A site that mixes aromatic and aliphatic side chains with acidic loops poses a double problem: a binder must cover nonpolar surface while accommodating charged groups that are costly to strip of water. Here the site belongs to a target known simply as secreted protein, possibly one domain of it, and the binder is a nanobody.

Target: MAYWGYFVVGRSERPLAELGALTAASGMTLLQTAPGGWQVWEYPSGDGDVGSMNALARETGAPALFGYVMNSVCVAVEAAAPQSGAWTTCLARRAMAGYLAGGPGDGEQEGLGVEDYFLTPGEAAERAVAWAAEAGHTVAPGPLAQVLGVDPDPSEPLAENLFFRFLDRLGVVPL

Starting nanobody: QVQLQESGGGLVQAGGSLRLSCAASGNIPSIDPMGWYRQAPGKEREFVAAINGDDIPNYADSVKGRFTISRDNAKNTVYLQMNSLKPEDTAVYYCASILQGYWGQGTQVTVSS

Predicted starting complex, target first:
Amino acid sequence: MAYWGYFVVGRSERPLAELGALTAASGMTLLQTAPGGWQVWEYPSGDGDVGSMNALARETGAPALFGYVMNSVCVAVEAAAPQSGAWTTCLARRAMAGYLAGGPGDGEQEGLGVEDYFLTPGEAAERAVAWAAEAGHTVAPGPLAQVLGVDPDPSEPLAENLFFRFLDRLGVVPL
Amino acid sequence: QVQLQESGGGLVQAGGSLRLSCAASGNIPSIDPMGWYRQAPGKEREFVAAINGDDIPNYADSVKGRFTISRDNAKNTVYLQMNSLKPEDTAVYYCASILQGYWGQGTQVTVSS
Repeated sequence: MAYWGYFVVGRSERPLAELGALTAASGMTLLQTAPGGWQVWEYPSGDGDVGSMNALARETGAPALFGYVMNSVCVAVEAAAPQSGAWTTCLARRAMAGYLAGGPGDGEQEGLGVEDYFLTPGEAAERAVAWAAEAGHTVAPGPLAQVLGVDPDPSEPLAENLFFRFLDRLGVVPL
Repeated sequence: QVQLQESGGGLVQAGGSLRLSCAASGNIPSIDPMGWYRQAPGKEREFVAAINGDDIPNYADSVKGRFTISRDNAKNTVYLQMNSLKPEDTAVYYCASILQGYWGQGTQVTVSS
């Protein structure tokens, strides 16, 4: 079964679902925790929007991010941290390009590419290093850029697995 | 599911202005870029403008400097301000949720010379 929905990631002593930044996502389910107070919550997209990662980062005082998984084939990522700010990127960029090209159903229009909406793997890796530093982790940009640049075969493992690999490279939710 | 409804179309003389609105009946994820497309008689549908989750707009070359897209997430609404309209802007204008693939029914814009 393909997944459409969010994984929301943040650090807090309280359940993220109780925080003001996430009140619109009242039906979230805790998926797992990690050392240092890190939490991963899931929220199916049919139940609405989760809220702003910039707002979550401000409320918790810690880095926050979500992955919006689309049909288990790609992920739109929104990330924020109190000092280094907010940014967006994606995972499985070839599949994401299919959703962006000419809007639904066409695929032939010029002028819309992944880079019009999302940071490149290199740009996102630089932002992710700063994000991870605010989480207390020193990480290298190379492994981050590698995950951000992966284009799995459509018959390959689900895009949500790529998202958790990205979390591992950030150092906040180890595999 | 989510329905998109365009409004604000009509007949206008060349050089005039129109403001299109697109209201969503339910939640569209803020990460999902919202866009405007248009289709003139006998032509393929073409991209006009889009706005992403960071409120960064993108425009087709043919409308840059004349059209402005904006989003009001509190109202679940996207706008297209169209200035300095030309007869070649005549088309049915469609609103879309780009990542989720929802389309509106379209609103007619007719620019007379």

All structures and binding outcomes here are computational predictions, and none comes from an assay. Residues are numbered sequentially along each chain, not by an antibody scheme. Each round makes substitutions in the reference, the best nanobody so far.

## Round 1: I31->M

Next to the starting reference, the I31->M variant is predicted to bind far worse. In CDR1, I31 lies against target F66, Y68, A76 and T88; with methionine, no reliable binding mode emerges. This patch may need a more compact side chain.

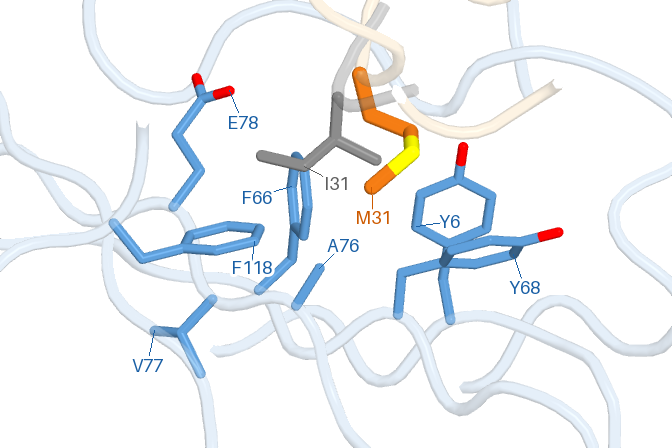
I31->M near target F66, Y68 and A76, with the old side chain gray, the new one orange and target residues blue. Here and below, any dashes link polar atoms that lie close in one sampled model; some don't hold up in repeat predictions, and the text doesn't count them.

## Round 2: I31->L + I98->T

With the reference as the baseline, I31->L + I98->T sharply lowers predicted affinity. Binder I98, in CDR3, originally touches target L100, but the variant cannot be placed with confidence. Altered branching at 31, added polarity at 98, or both could be responsible.

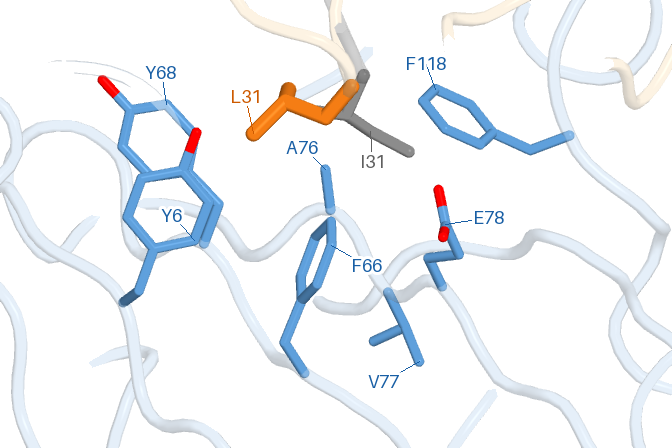
I31->L beside target F66, Y68 and A76.

## Round 3: I31->L + N58->S

Should I31->L + N58->S be made, recognition is expected to deteriorate greatly. In the reference, N58 of CDR2 hydrogen-bonds to the backbone of target D116; the variant has no dependable pose. Leucine at 31 is common to two failures, which makes it suspect without isolating it.

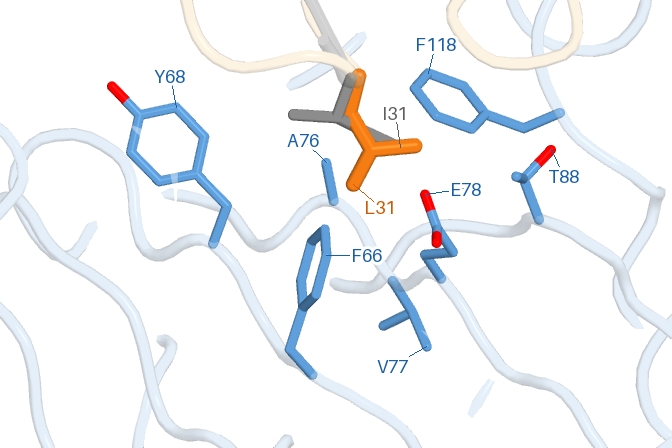
I31->L with target F66, Y68, A76 and T88.

## Round 4: S97->Y + L99->N

The CDR3 variant S97->Y + L99->N shows a large loss in computed affinity. Binder S97 has no steady target contact, whereas L99 rests on target M70 and L100. No convincing complex forms in the model, perhaps because tyrosine crowds the loop or asparagine suits those nonpolar partners poorly.

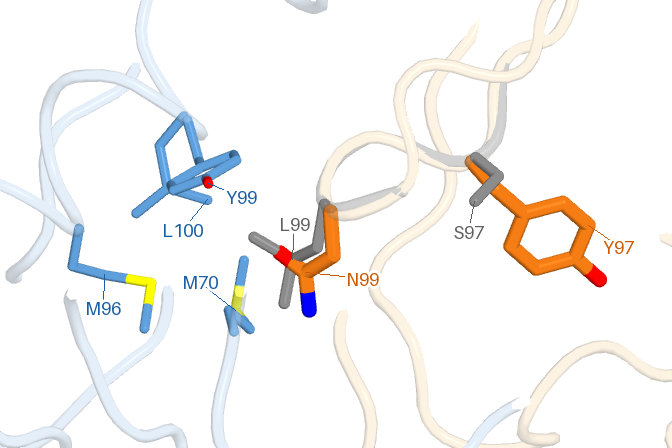
S97->Y + L99->N laid onto the earlier pose, near target M70, M96 and L100.

## Round 5: L99->K

With L99->K, the binder is predicted to underperform the reference by far. Its placement becomes uncertain, plausibly because a charged amine would have to shed water where leucine meets target M70 and L100.

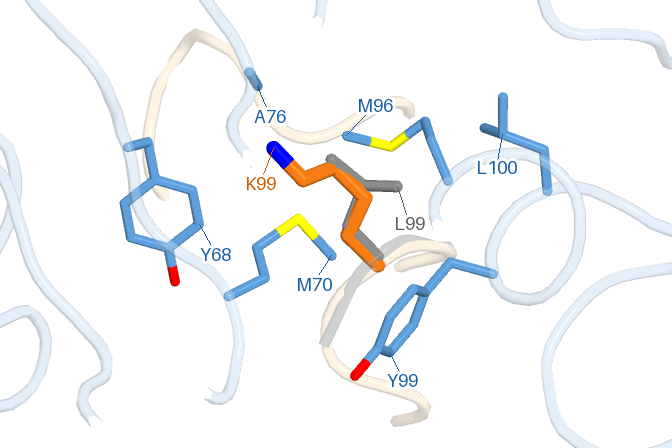
L99->K laid onto the earlier pose, near target M70, M96 and L100.

## Round 6: L99->F

In the model, L99->F seems to help binding greatly. Phenylalanine keeps leucine's contacts with target M70 and L100 and also reaches M96 and F118, suggesting that the ring fills a hydrophobic recess more completely. Elsewhere, binder N58 trades its hydrogen bond to the target's D116 backbone for one to Y117. The substitution is carried forward.

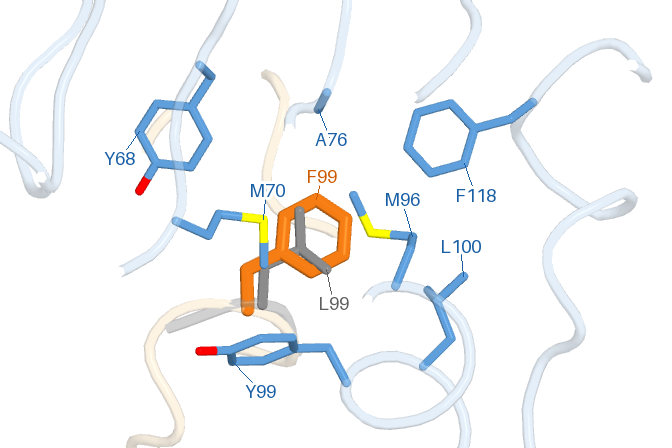
L99->F among target M70, M96, L100 and F118.

## Round 7: I31->V

Next to the reference, the I31->V variant is predicted to bind about equally well. Valine retains target Y68 and A76 and picks up F66. Like isoleucine, and unlike methionine or leucine, it branches at the beta carbon, which may be what this position needs. The reference keeps I31.

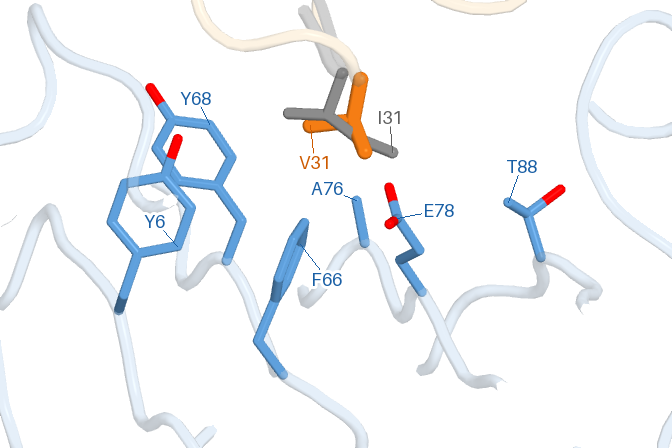
I31->V against target F66, Y68 and A76.

## Round 8: A50->F

Relative to the reference, A50->F lowers modelled affinity steeply. This CDR2 alanine touches target L112, and the ring adds D116 and Y117. However, binder F47, N52 and N58 lose contacts with target G111, Y117 and L112, respectively. The added bulk probably displaces its neighbours, and alanine stays.

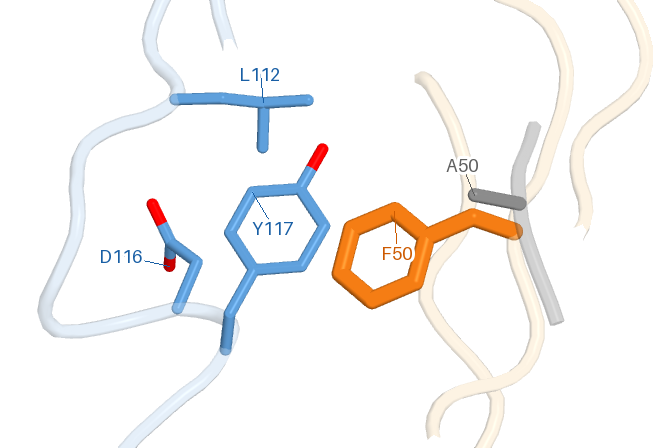
A50->F beside target L112, D116 and Y117.

## Round 9: N58->K

Should N58->K be made, recognition is expected to improve. Lysine gives up asparagine's hydrogen bond to target Y117, still lies along L112 and D116, and forms a salt bridge with D116. A long hydrocarbon stem with a positive tip appears to suit this partly nonpolar, partly acidic surface. K58 enters the reference.

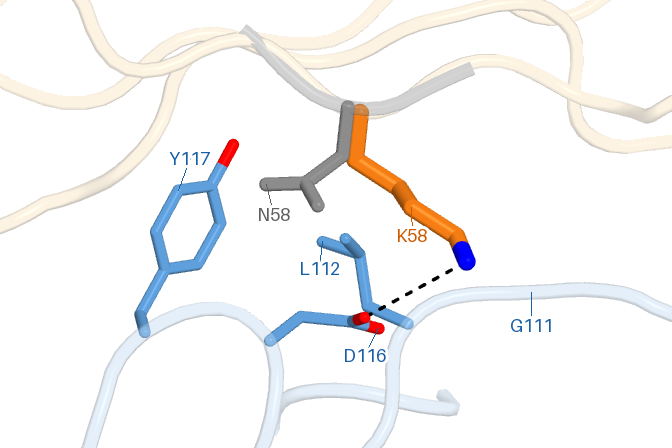
N58->K with target L112, D116 and Y117.

## Round 10: K58->D

Variant K58->D shows a large loss in predicted affinity. The salt bridge and the packing against target L112 disappear, and a carboxylate now sits near that of target D116. The order of lysine, then asparagine, then aspartate suggests that charge governs this position.

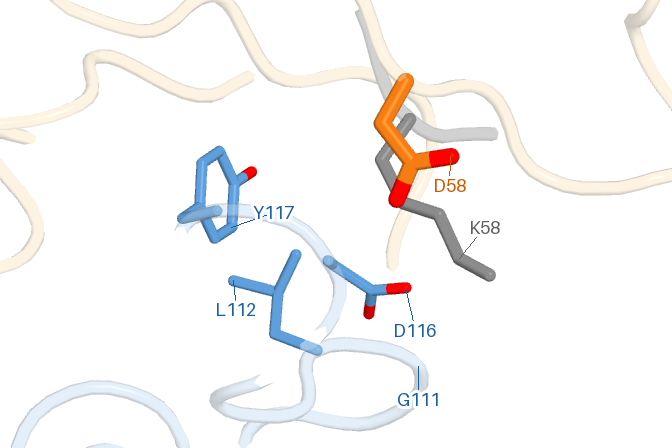
K58->D near target L112 and D116.

## Round 11: Y59->F

With Y59->F, the binder is predicted to perform much like the reference. Neither ring at this CDR2 position makes a lasting contact with the target, so the hydroxyl appears dispensable. Y59 is retained.

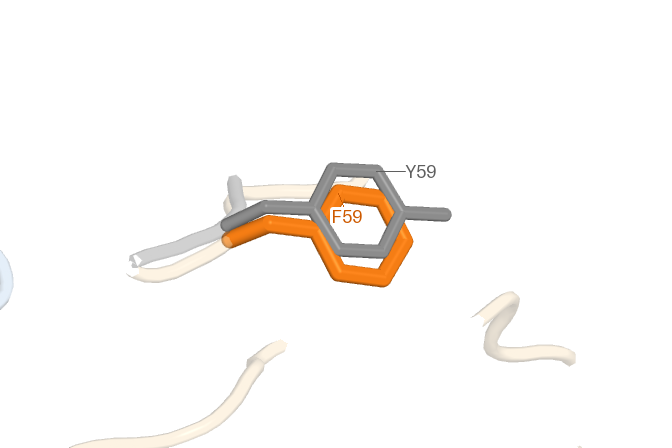
Y59->F, with no target residue close enough to be drawn.

## Round 12: F99->S

F99->S seems to hurt modelled binding severely. In the reference, the ring nestles among target M70, M96, Y99, L100 and F118; with serine, no trustworthy pose is found. A small polar group presumably leaves that recess unfilled.

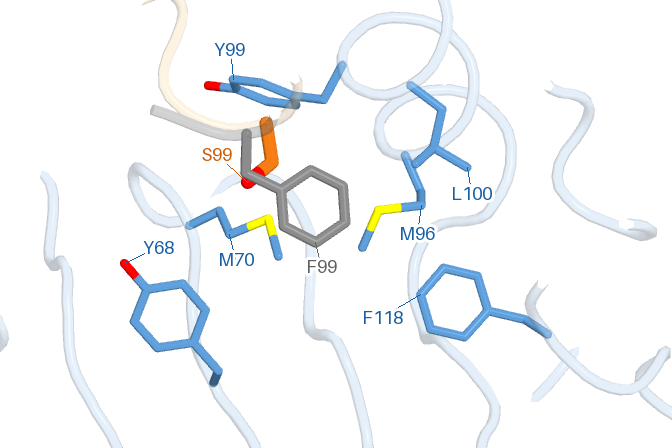
F99->S among target M70, M96, Y99, L100 and F118.

## Round 13: P33->I + Q100->R

Next to the reference, the P33->I + Q100->R variant is predicted to bind better. In CDR1, isoleucine touches target Y117, as proline does. In CDR3, arginine preserves glutamine's hydrogen bond to the target's G46 backbone, adds packing against W4 and G46, and forms a salt bridge with D47. That pairing is a plausible source of the gain, but the substitutions are not separated here. Both are carried forward.

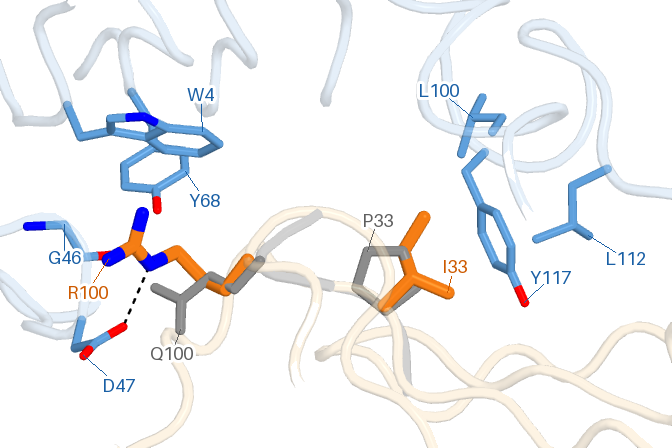
P33->I + Q100->R with target W4, G46, D47 and Y117.

## Round 14: I56->R + R100->S

Against the new baseline, I56->R + R100->S lowers predicted affinity. Position 56, in CDR2, keeps its backbone hydrogen bond to target Y117 but no longer packs against it. Serine at 100 loses target W4, G46 and D47 and only grazes Y68. Either loss could account for the decline.

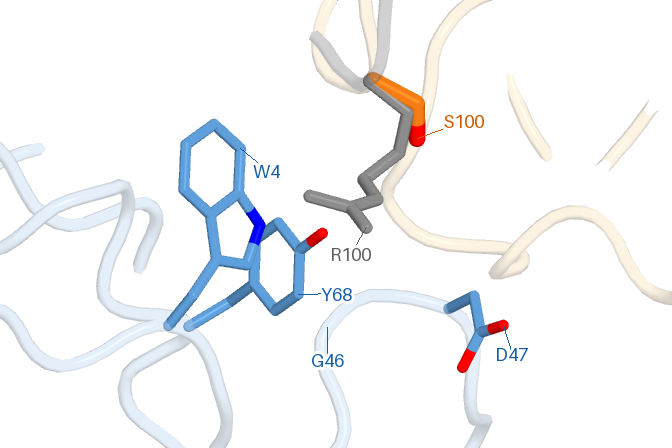
R100->S near target W4, G46, D47 and Y68.

## Round 15: P29->L

Should P29->L be made, recognition is expected to deteriorate greatly. Binder P29 rests against target D47, while the leucine variant finds no settled orientation. That contact alone hardly explains the effect; proline's rigid ring may hold CDR1 in shape.

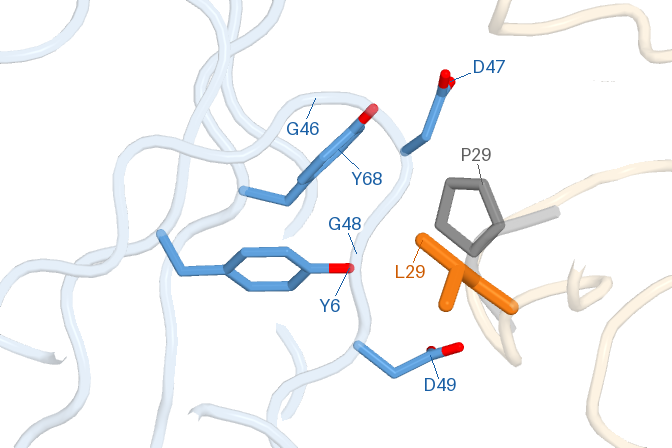
P29->L laid onto the earlier pose, near target D47, G48 and D49.

## Round 16: R100->H

Variant R100->H shows a loss in computed affinity. Histidine keeps the packing against target W4 and G46 and the hydrogen bond to the G46 backbone, and adds one to Y68, but it lacks the salt bridge to D47. Since histidine is mostly neutral, this single substitution points to the value of arginine's charge.

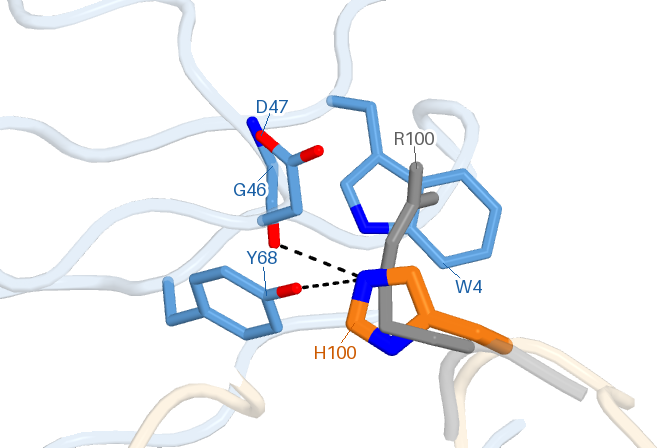
R100->H beside target W4, G46, D47 and Y68.

## What the predictions favor

The best design carries P33->I + N58->K + L99->F + Q100->R. It is predicted to bind far better than the starting nanobody, and its interface is modelled with confidence.

Final nanobody: QVQLQESGGGLVQAGGSLRLSCAASGNIPSIDIMGWYRQAPGKEREFVAAINGDDIPKYADSVKGRFTISRDNAKNTVYLQMNSLKPEDTAVYYCASIFRGYWGQGTQVTVSS

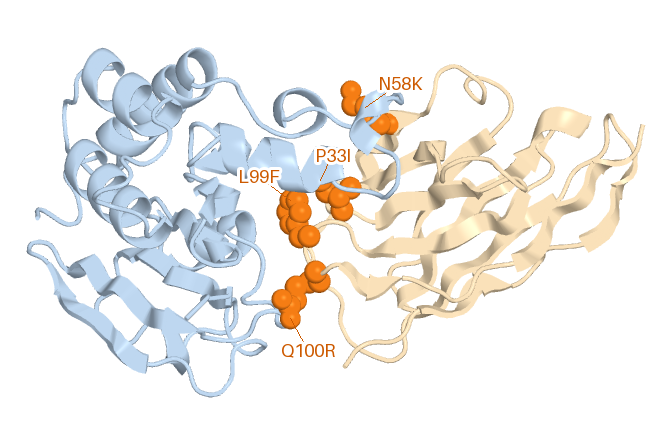
The final complex, with the target pale blue, the binder pale orange and side chains that differ from the start as orange spheres.

The predictions favor hydrophobic packing supported by positive charges. Binder position 99 does best with a large nonpolar ring against target M70, M96 and F118. Position 31 suits isoleucine or valine against target F66, Y68 and A76. Lysine at binder 58 and arginine at 100 pair with target D116 and D47, respectively. Proline at 29 and a small residue at 50 are worth keeping. Binder N27 and S30 hydrogen-bond to target D49, and binder I33, N52 and I56 gather around target Y117, though their individual contributions are untested.

The predictions disfavor polar or charged groups at binder 99, methionine and probably leucine at 31, an acid at 58, and loss of the charge at 100. Added bulk appears useful only where there is room: the same phenylalanine that raises predicted affinity at 99 lowers it at 50.